Engineer: What is the target, and where does the binder sit?

Analyst: It is a Cupin 2 conserved barrel domain-containing protein from Dietzia timorensis, possibly just one domain of it. The binder, a nanobody, is modelled against an exposed strand and a neighbouring pocket of nonpolar residues and histidines. All structures and outcomes here are computed predictions, with no experimental check.

Engineer: The target sequence is MEQNASSDNEGAAEWALIDSLGSAHPGGSTSKGVPEVKLLDVREGVRIIRIAFRAGDVMASHKAPGPIVILGQTGEVDVRIGNEGDPEAGDVTLRPGSALHIDSGKVHSLFANGPATVTLLLLTGT

The starting nanobody is DVQLVESGGGLVQPGGSLRLSCAASGDVGWILLMGWYRQAPGKQRELVATITNLGITKYADSVKGRFTISRDNAKNTVYLQMNSLRPEDTAVYYCNAELLDMGYKLPHYWGQGTLVTVSS

Folding the sequences together gives this model.
Amino acid sequence: MEQNASSDNEGAAEWALIDSLGSAHPGGSTSKGVPEVKLLDVREGVRIIRIAFRAGDVMASHKAPGPIVILGQTGEVDVRIGNEGDPEAGDVTLRPGSALHIDSGKVHSLFANGPATVTLLLLTGT
Amino acid sequence: DVQLVESGGGLVQPGGSLRLSCAASGDVGWILLMGWYRQAPGKQRELVATITNLGITKYADSVKGRFTISRDNAKNTVYLQMNSLRPEDTAVYYCNAELLDMGYKLPHYWGQGTLVTVSS
């Protein structure tokens, strides 16, 4: 089964400007404690996703099948990397102007003490 | 798991209209992208239209101006309004959804399809 759209549409837009990366959580459309996730753009090799946190929202411990980059847009998000006992475990606070690159398969979680927005780049082409 | 259930297919005269619906149920998490594909007899499955959970749409050239995709995020449902139908639109129409799971995987789910026949 062909996953992709027809070959006619692969280059429908060769570039795009993506604005409003810092748009806040709208306040009540998702499960309590879970941030809002919106797909901002779909490109070959990448998905560009906005994750908007309310105070107290959590993305529970998980790992990605490929490398990811998380860019701080507004507010602060605490990121725990690694499991207890992992010698390379760490904690970082992701702020506007900062980016966090996490290798494939590295366990992490995200937590916001206050409203915050990040951009998630899922790298799907490797 | 997620299930996609299509409805709205049928027999229609050339120039007529149909509206397809597809509802997602189960552990739906974040449904990033929903869309419609079609497969005519003897042909490969092709994209018809997609829509993101932010409302960004994309259409195959062959349906632009005639088909409109829309989405109700609260109901996890995507719609395809098909106007000015032509015999070449005859196909099985499949719903597709791309999700983001908590592990940042992008699983895809497909419906079983609904037949649209455009014939005199």

Numbering runs sequentially along each chain, without an antibody scheme. The best design so far is the baseline. What do T52I and Y104K do to the starting nanobody?

Analyst: They are predicted to be severely damaging, leaving no reliable pose. In the baseline, CDR2's T52 rests on target L39, while CDR3's Y104 fills the pocket around target M59, I68 and L120 and hydrogen-bonds to H62 and H108. Lysine probably suits that pocket poorly, though T52I may share the blame.

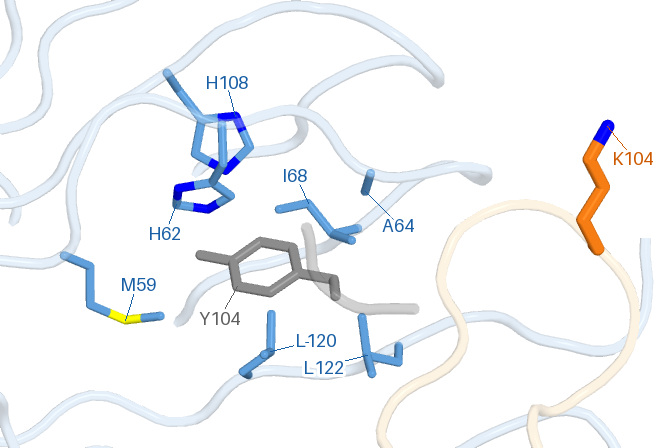
Y104K overlaid on the baseline pose near target M59, H62 and H108, with the old side chain gray, the new orange and target residues blue. Throughout, dashed lines are the polar contacts of just the one model drawn; the text follows the consensus of the predictions, so the two can differ.

Engineer: What about Y59Q with L106V?

Analyst: The predicted effect is strongly negative, and the placement becomes uncertain. The binder's Y59 only grazes target N9, but L106 leans on target L122, which a shorter valine may struggle to reach.

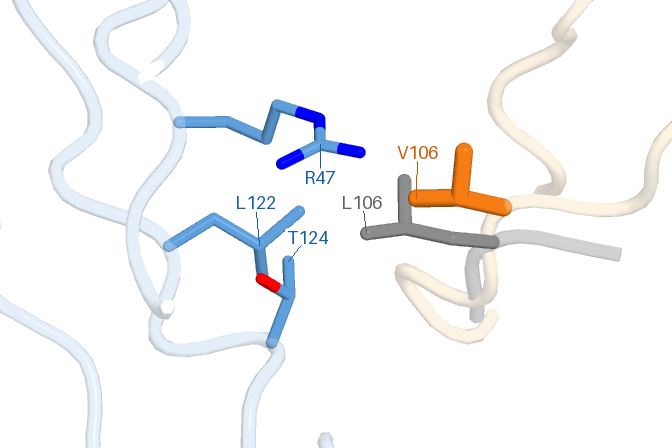
L106V beside target R47, L122 and T124.

Engineer: And L33D, T52S and I56L?

Analyst: These are expected to reduce affinity sharply, with no dependable pose. Binder L33 and T52 both cover target L39, and I56 brushes L39 and L40. Adding a charge and removing a methyl group plausibly spoils that nonpolar patch.

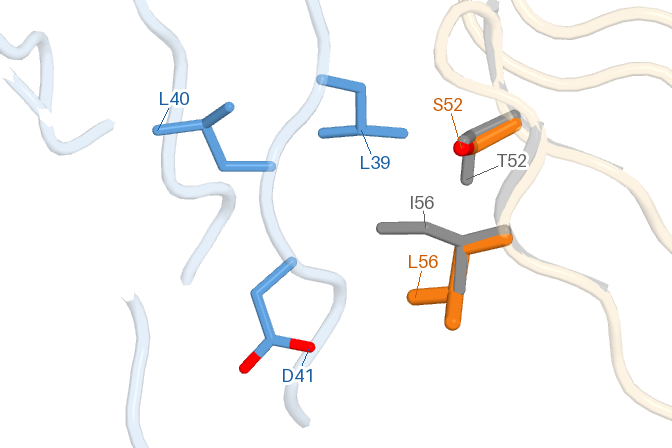
I56L and T52S overlaid on the baseline pose near target L39, L40 and D41.

Engineer: How do W30L and M102S fare?

Analyst: They are predicted to be very harmful, and the complex is no longer well defined. CDR1's W30 lies against target V34, V37 and M59 and hydrogen-bonds to the P35 backbone, which leucine's side chain cannot do. Binder M102 bonds to target H62 through its backbone, so the tryptophan is the likelier loss.

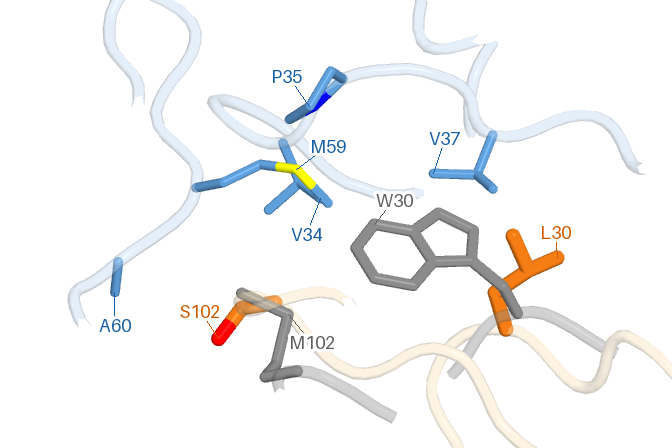
W30L and M102S near target V34, P35, V37 and M59.

Engineer: Suppose we take L32E and Y104F.

Analyst: That design is predicted to impair binding greatly, giving no trustworthy pose. Glutamate puts a charge where binder L32 meets target L39. Phenylalanine keeps the ring of Y104 but lacks the hydroxyl for bonding to the pocket histidines. Either could be responsible.

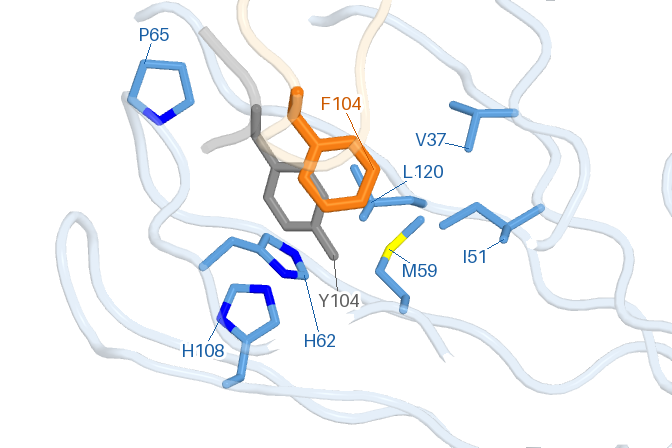
Y104F among target M59, H62, H108 and L120.

Engineer: What happens with E98D and L100V?

Analyst: A large drop in affinity is expected, and the binder has no settled position. Its E98 forms a salt bridge with target R47, while L100 lightly touches target V37, I49 and L122. Both replacements keep the chemistry but shorten the side chain, so reach may matter.

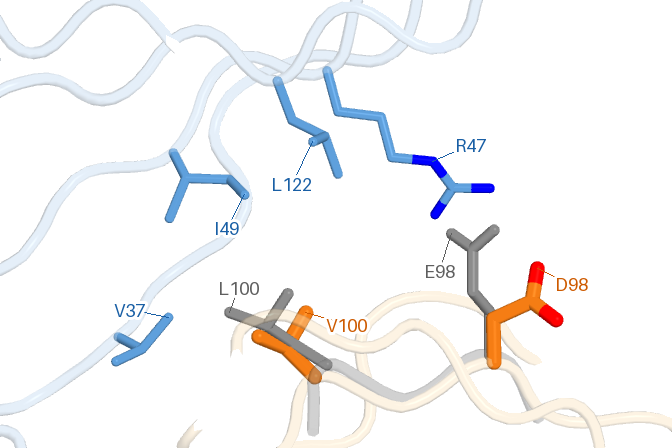
L100V and E98D near target V37, R47, I49 and L122.

Engineer: And N53Q with K58S?

Analyst: The pair is predicted to be highly damaging, with the docking left unresolved. Binder N53 hydrogen-bonds to the backbone of target V37 and L39, and its own backbone bonds to K38. Binder K58 has no lasting contact, so I suspect the longer glutamine misaligns those bonds.

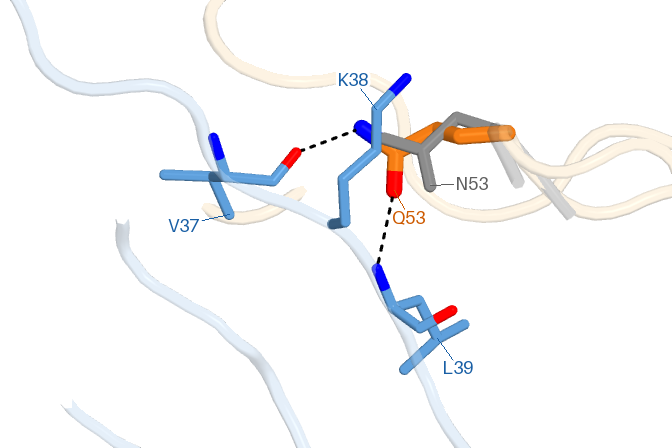
N53Q beside target V37, K38 and L39.

Engineer: What do L99V and L100M give?

Analyst: They are predicted to be advantageous, and both enter the baseline. Binder position 99 stays off the target, while M100 settles against target V37, which leucine only skimmed. A long, flexible side chain may fit better here, though V99 could help indirectly.

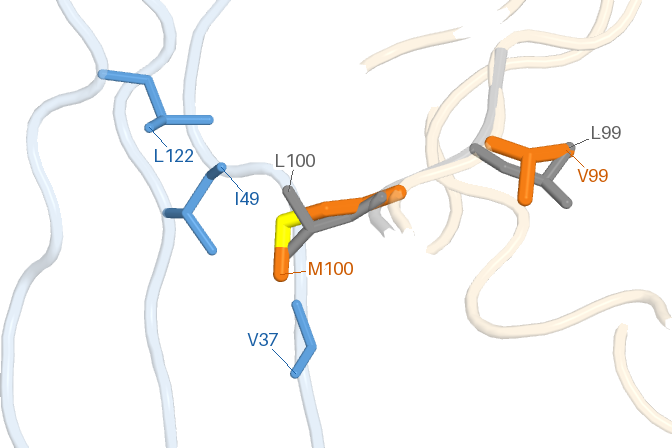
L100M and L99V with target V37, I49 and L122.

Engineer: From there, how about I56V and E98R?

Analyst: The predicted effect is heavily negative, and no convincing pose remains. Binder I56 has only slight contact with target L39 and L40. Arginine at 98, however, replaces the acidic partner of target R47 with a like charge, which probably repels it.

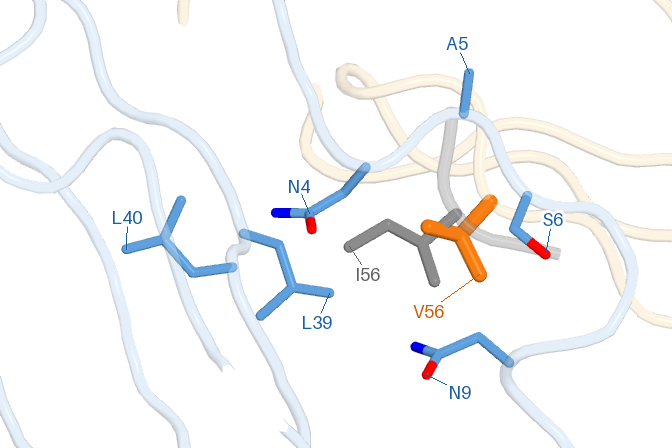
I56V near target N9, L39 and L40.

Engineer: What of L54F and G55S?

Analyst: They are predicted to be tolerated, without a clear gain, so the baseline stands. F54 lies against target K38 and L40, which leucine only brushed, and S55 makes no steady contact, like the glycine. Binder T52 gains a hydrogen bond to the target's L39 backbone. The added contacts don't explain the flat result.

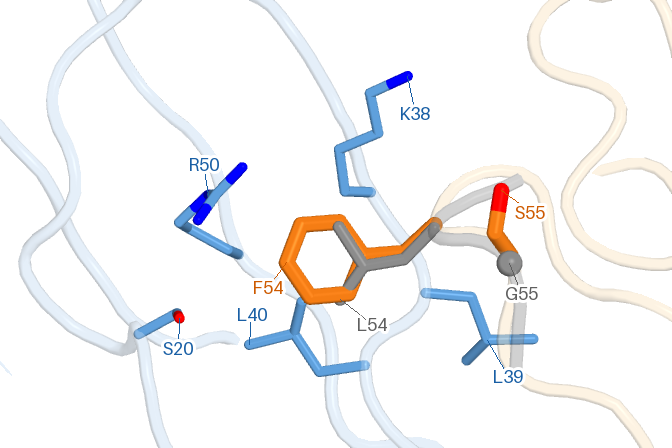
L54F and G55S near target K38, L39, L40 and R50.

Engineer: And L54A with I56R?

Analyst: This design is expected to enhance affinity and becomes the baseline. R56 turns a marginal contact into a salt bridge with target D41, lies along that residue, and hydrogen-bonds to the backbone of L17 and L40. A54 fits against target L40, and T52 again bonds to the L39 backbone. Charge pairing is an attractive explanation, but the mutations are not separated.

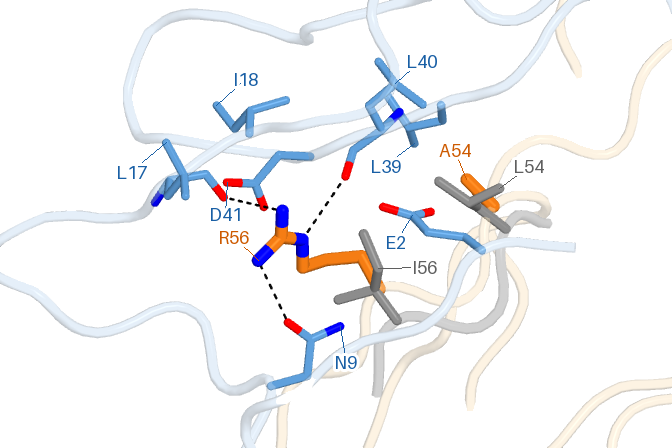
I56R and L54A near target L17, L40 and D41.

Engineer: What follows from N53S, T57P and G103R?

Analyst: They are predicted to impair binding, so none is kept. S53 retains the hydrogen bond to target L39 but loses asparagine's links to V37 and K38. P57 and R103 remain peripheral. Binder A54 gains a backbone bond with target L39, and K58 a salt bridge with D41, apparently too little to compensate.

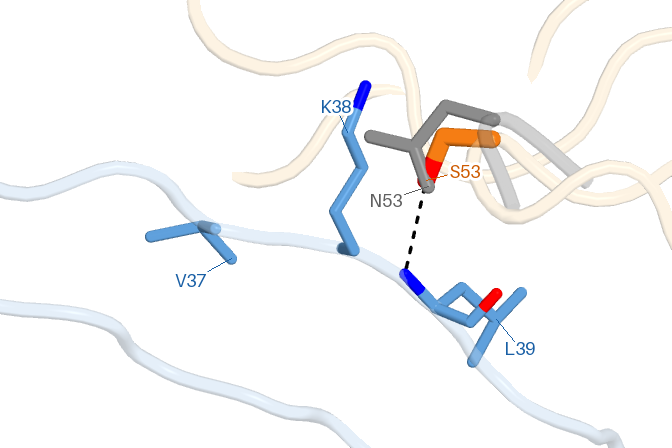
N53S beside target V37, K38 and L39.

Engineer: How do L33I and M102R compare?

Analyst: The predicted effect is negative, and the baseline is unchanged. I33 sits more firmly on target L39, and binder K105 gains contact with P65. But R102 gives up methionine's contact with target M59, merely grazing V34 and H62, and binder R56 loses its L17 bond and its packing against D41. Position 102 may prefer a nonpolar side chain.

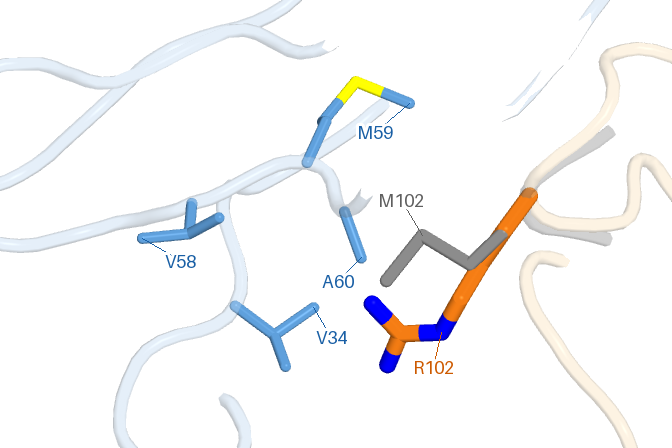
M102R near target V34, M59 and A60.

Engineer: What about T52R, R56H and T57P?

Analyst: These are predicted to be extremely harmful, with no credible pose. Arginine may crowd the spot where binder T52 touches and bonds to target L39. Histidine is shorter than R56 and mostly uncharged, so it probably cannot sustain the salt bridge with target D41. Proline may also constrain CDR2.

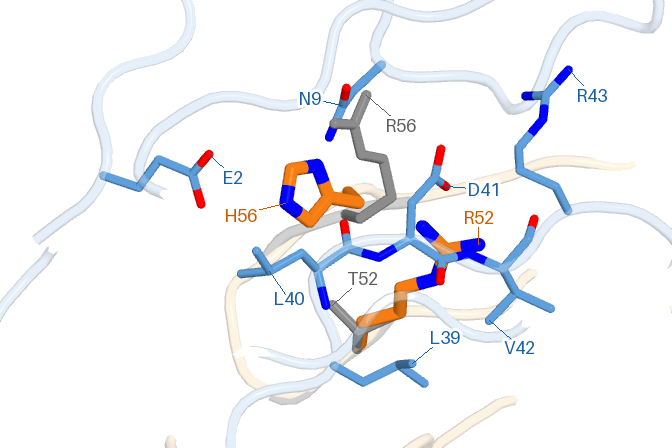
R56H and T52R overlaid on the baseline pose near target L39, L40 and D41.

Engineer: And G29L with T57A?

Analyst: They are predicted to be helpful, and both are carried forward. Binder L29 just reaches target S31, while A57 drops threonine's faint contacts with target N9, E10 and G11. Neither obviously explains the gain, though neighbouring K58 now forms a salt bridge with target D41.

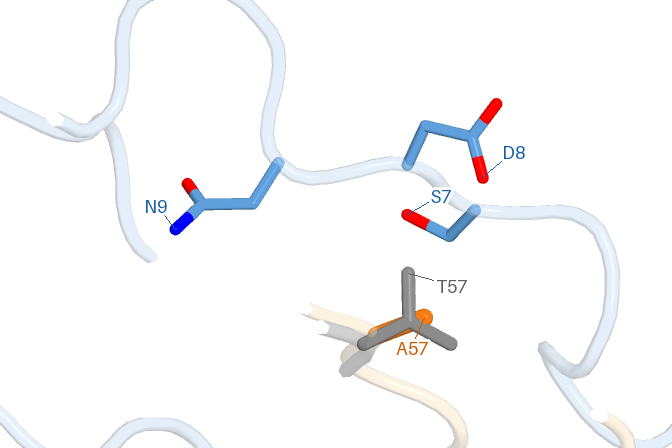
T57A near target S7, D8 and N9.

Engineer: What do Y59R, M102I and P107Y do?

Analyst: Together they are predicted to improve binding, and they join the baseline. Where binder Y59 had no steady contact, R59 makes a salt bridge and a backbone hydrogen bond with target E10. I102 preserves the nonpolar contact with target M59, and position 107 stays off the target. The new charge pair may drive the gain, but its share is unknown.

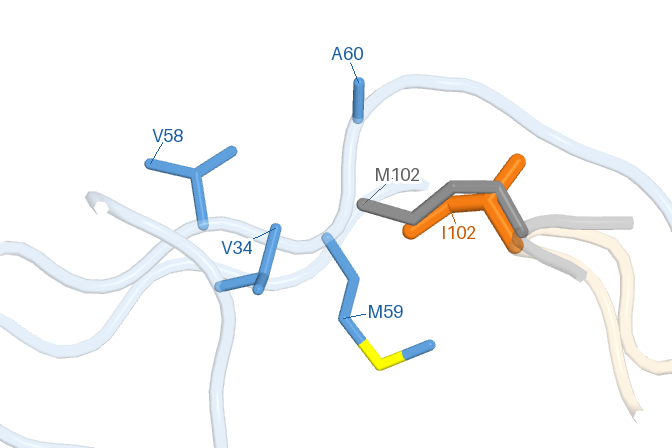
M102I near target V34, V58, M59 and A60.

Engineer: Which design is best overall?

Analyst: That one, with far better predicted binding than the start and a confidently modelled interface. It carries G29L, L54A, I56R, T57A, Y59R, L99V, L100M, M102I and P107Y. Its framework residues I69, R71 and D72 also meet the target's N-terminal loop, at S7, A5 and N4 respectively.

Its sequence is DVQLVESGGGLVQPGGSLRLSCAASGDVLWILLMGWYRQAPGKQRELVATITNAGRAKRADSVKGRFTISRDNAKNTVYLQMNSLRPEDTAVYYCNAEVMDIGYKLYHYWGQGTLVTVSS

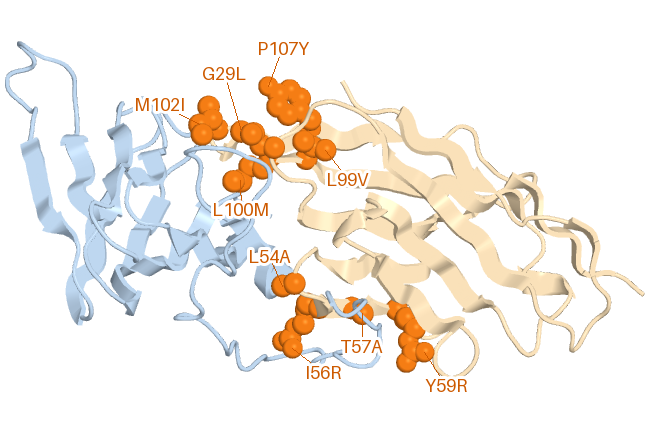
The whole final complex, with the target pale blue, the binder pale orange and side chains that differ from the start as orange spheres.

Engineer: So what does this target want from a binder?

Analyst: The predictions favor tyrosine at binder position 104, filling the pocket and bonding to target H62 and H108, with tryptophan at 30 over target V34 and V37. Along the strand, they favor leucines at 32 and 33 around target L39, and T52 and N53 bonding to its backbone. Nonpolar side chains suit 100, 102 and 106, near target V37, M59 and L122.

They also favor complementary charges: binder E98 opposite target R47, R56 and K58 opposite D41, and R59 opposite E10. Position 54 accepts small or large nonpolar residues.

Avoid, on these predictions, charges against the nonpolar patches, a positive residue facing R47, shorter side chains at 30, 98 or 106, and replacements for N53 or Y104. Because the mutations come in groups, each single-position preference remains an inference.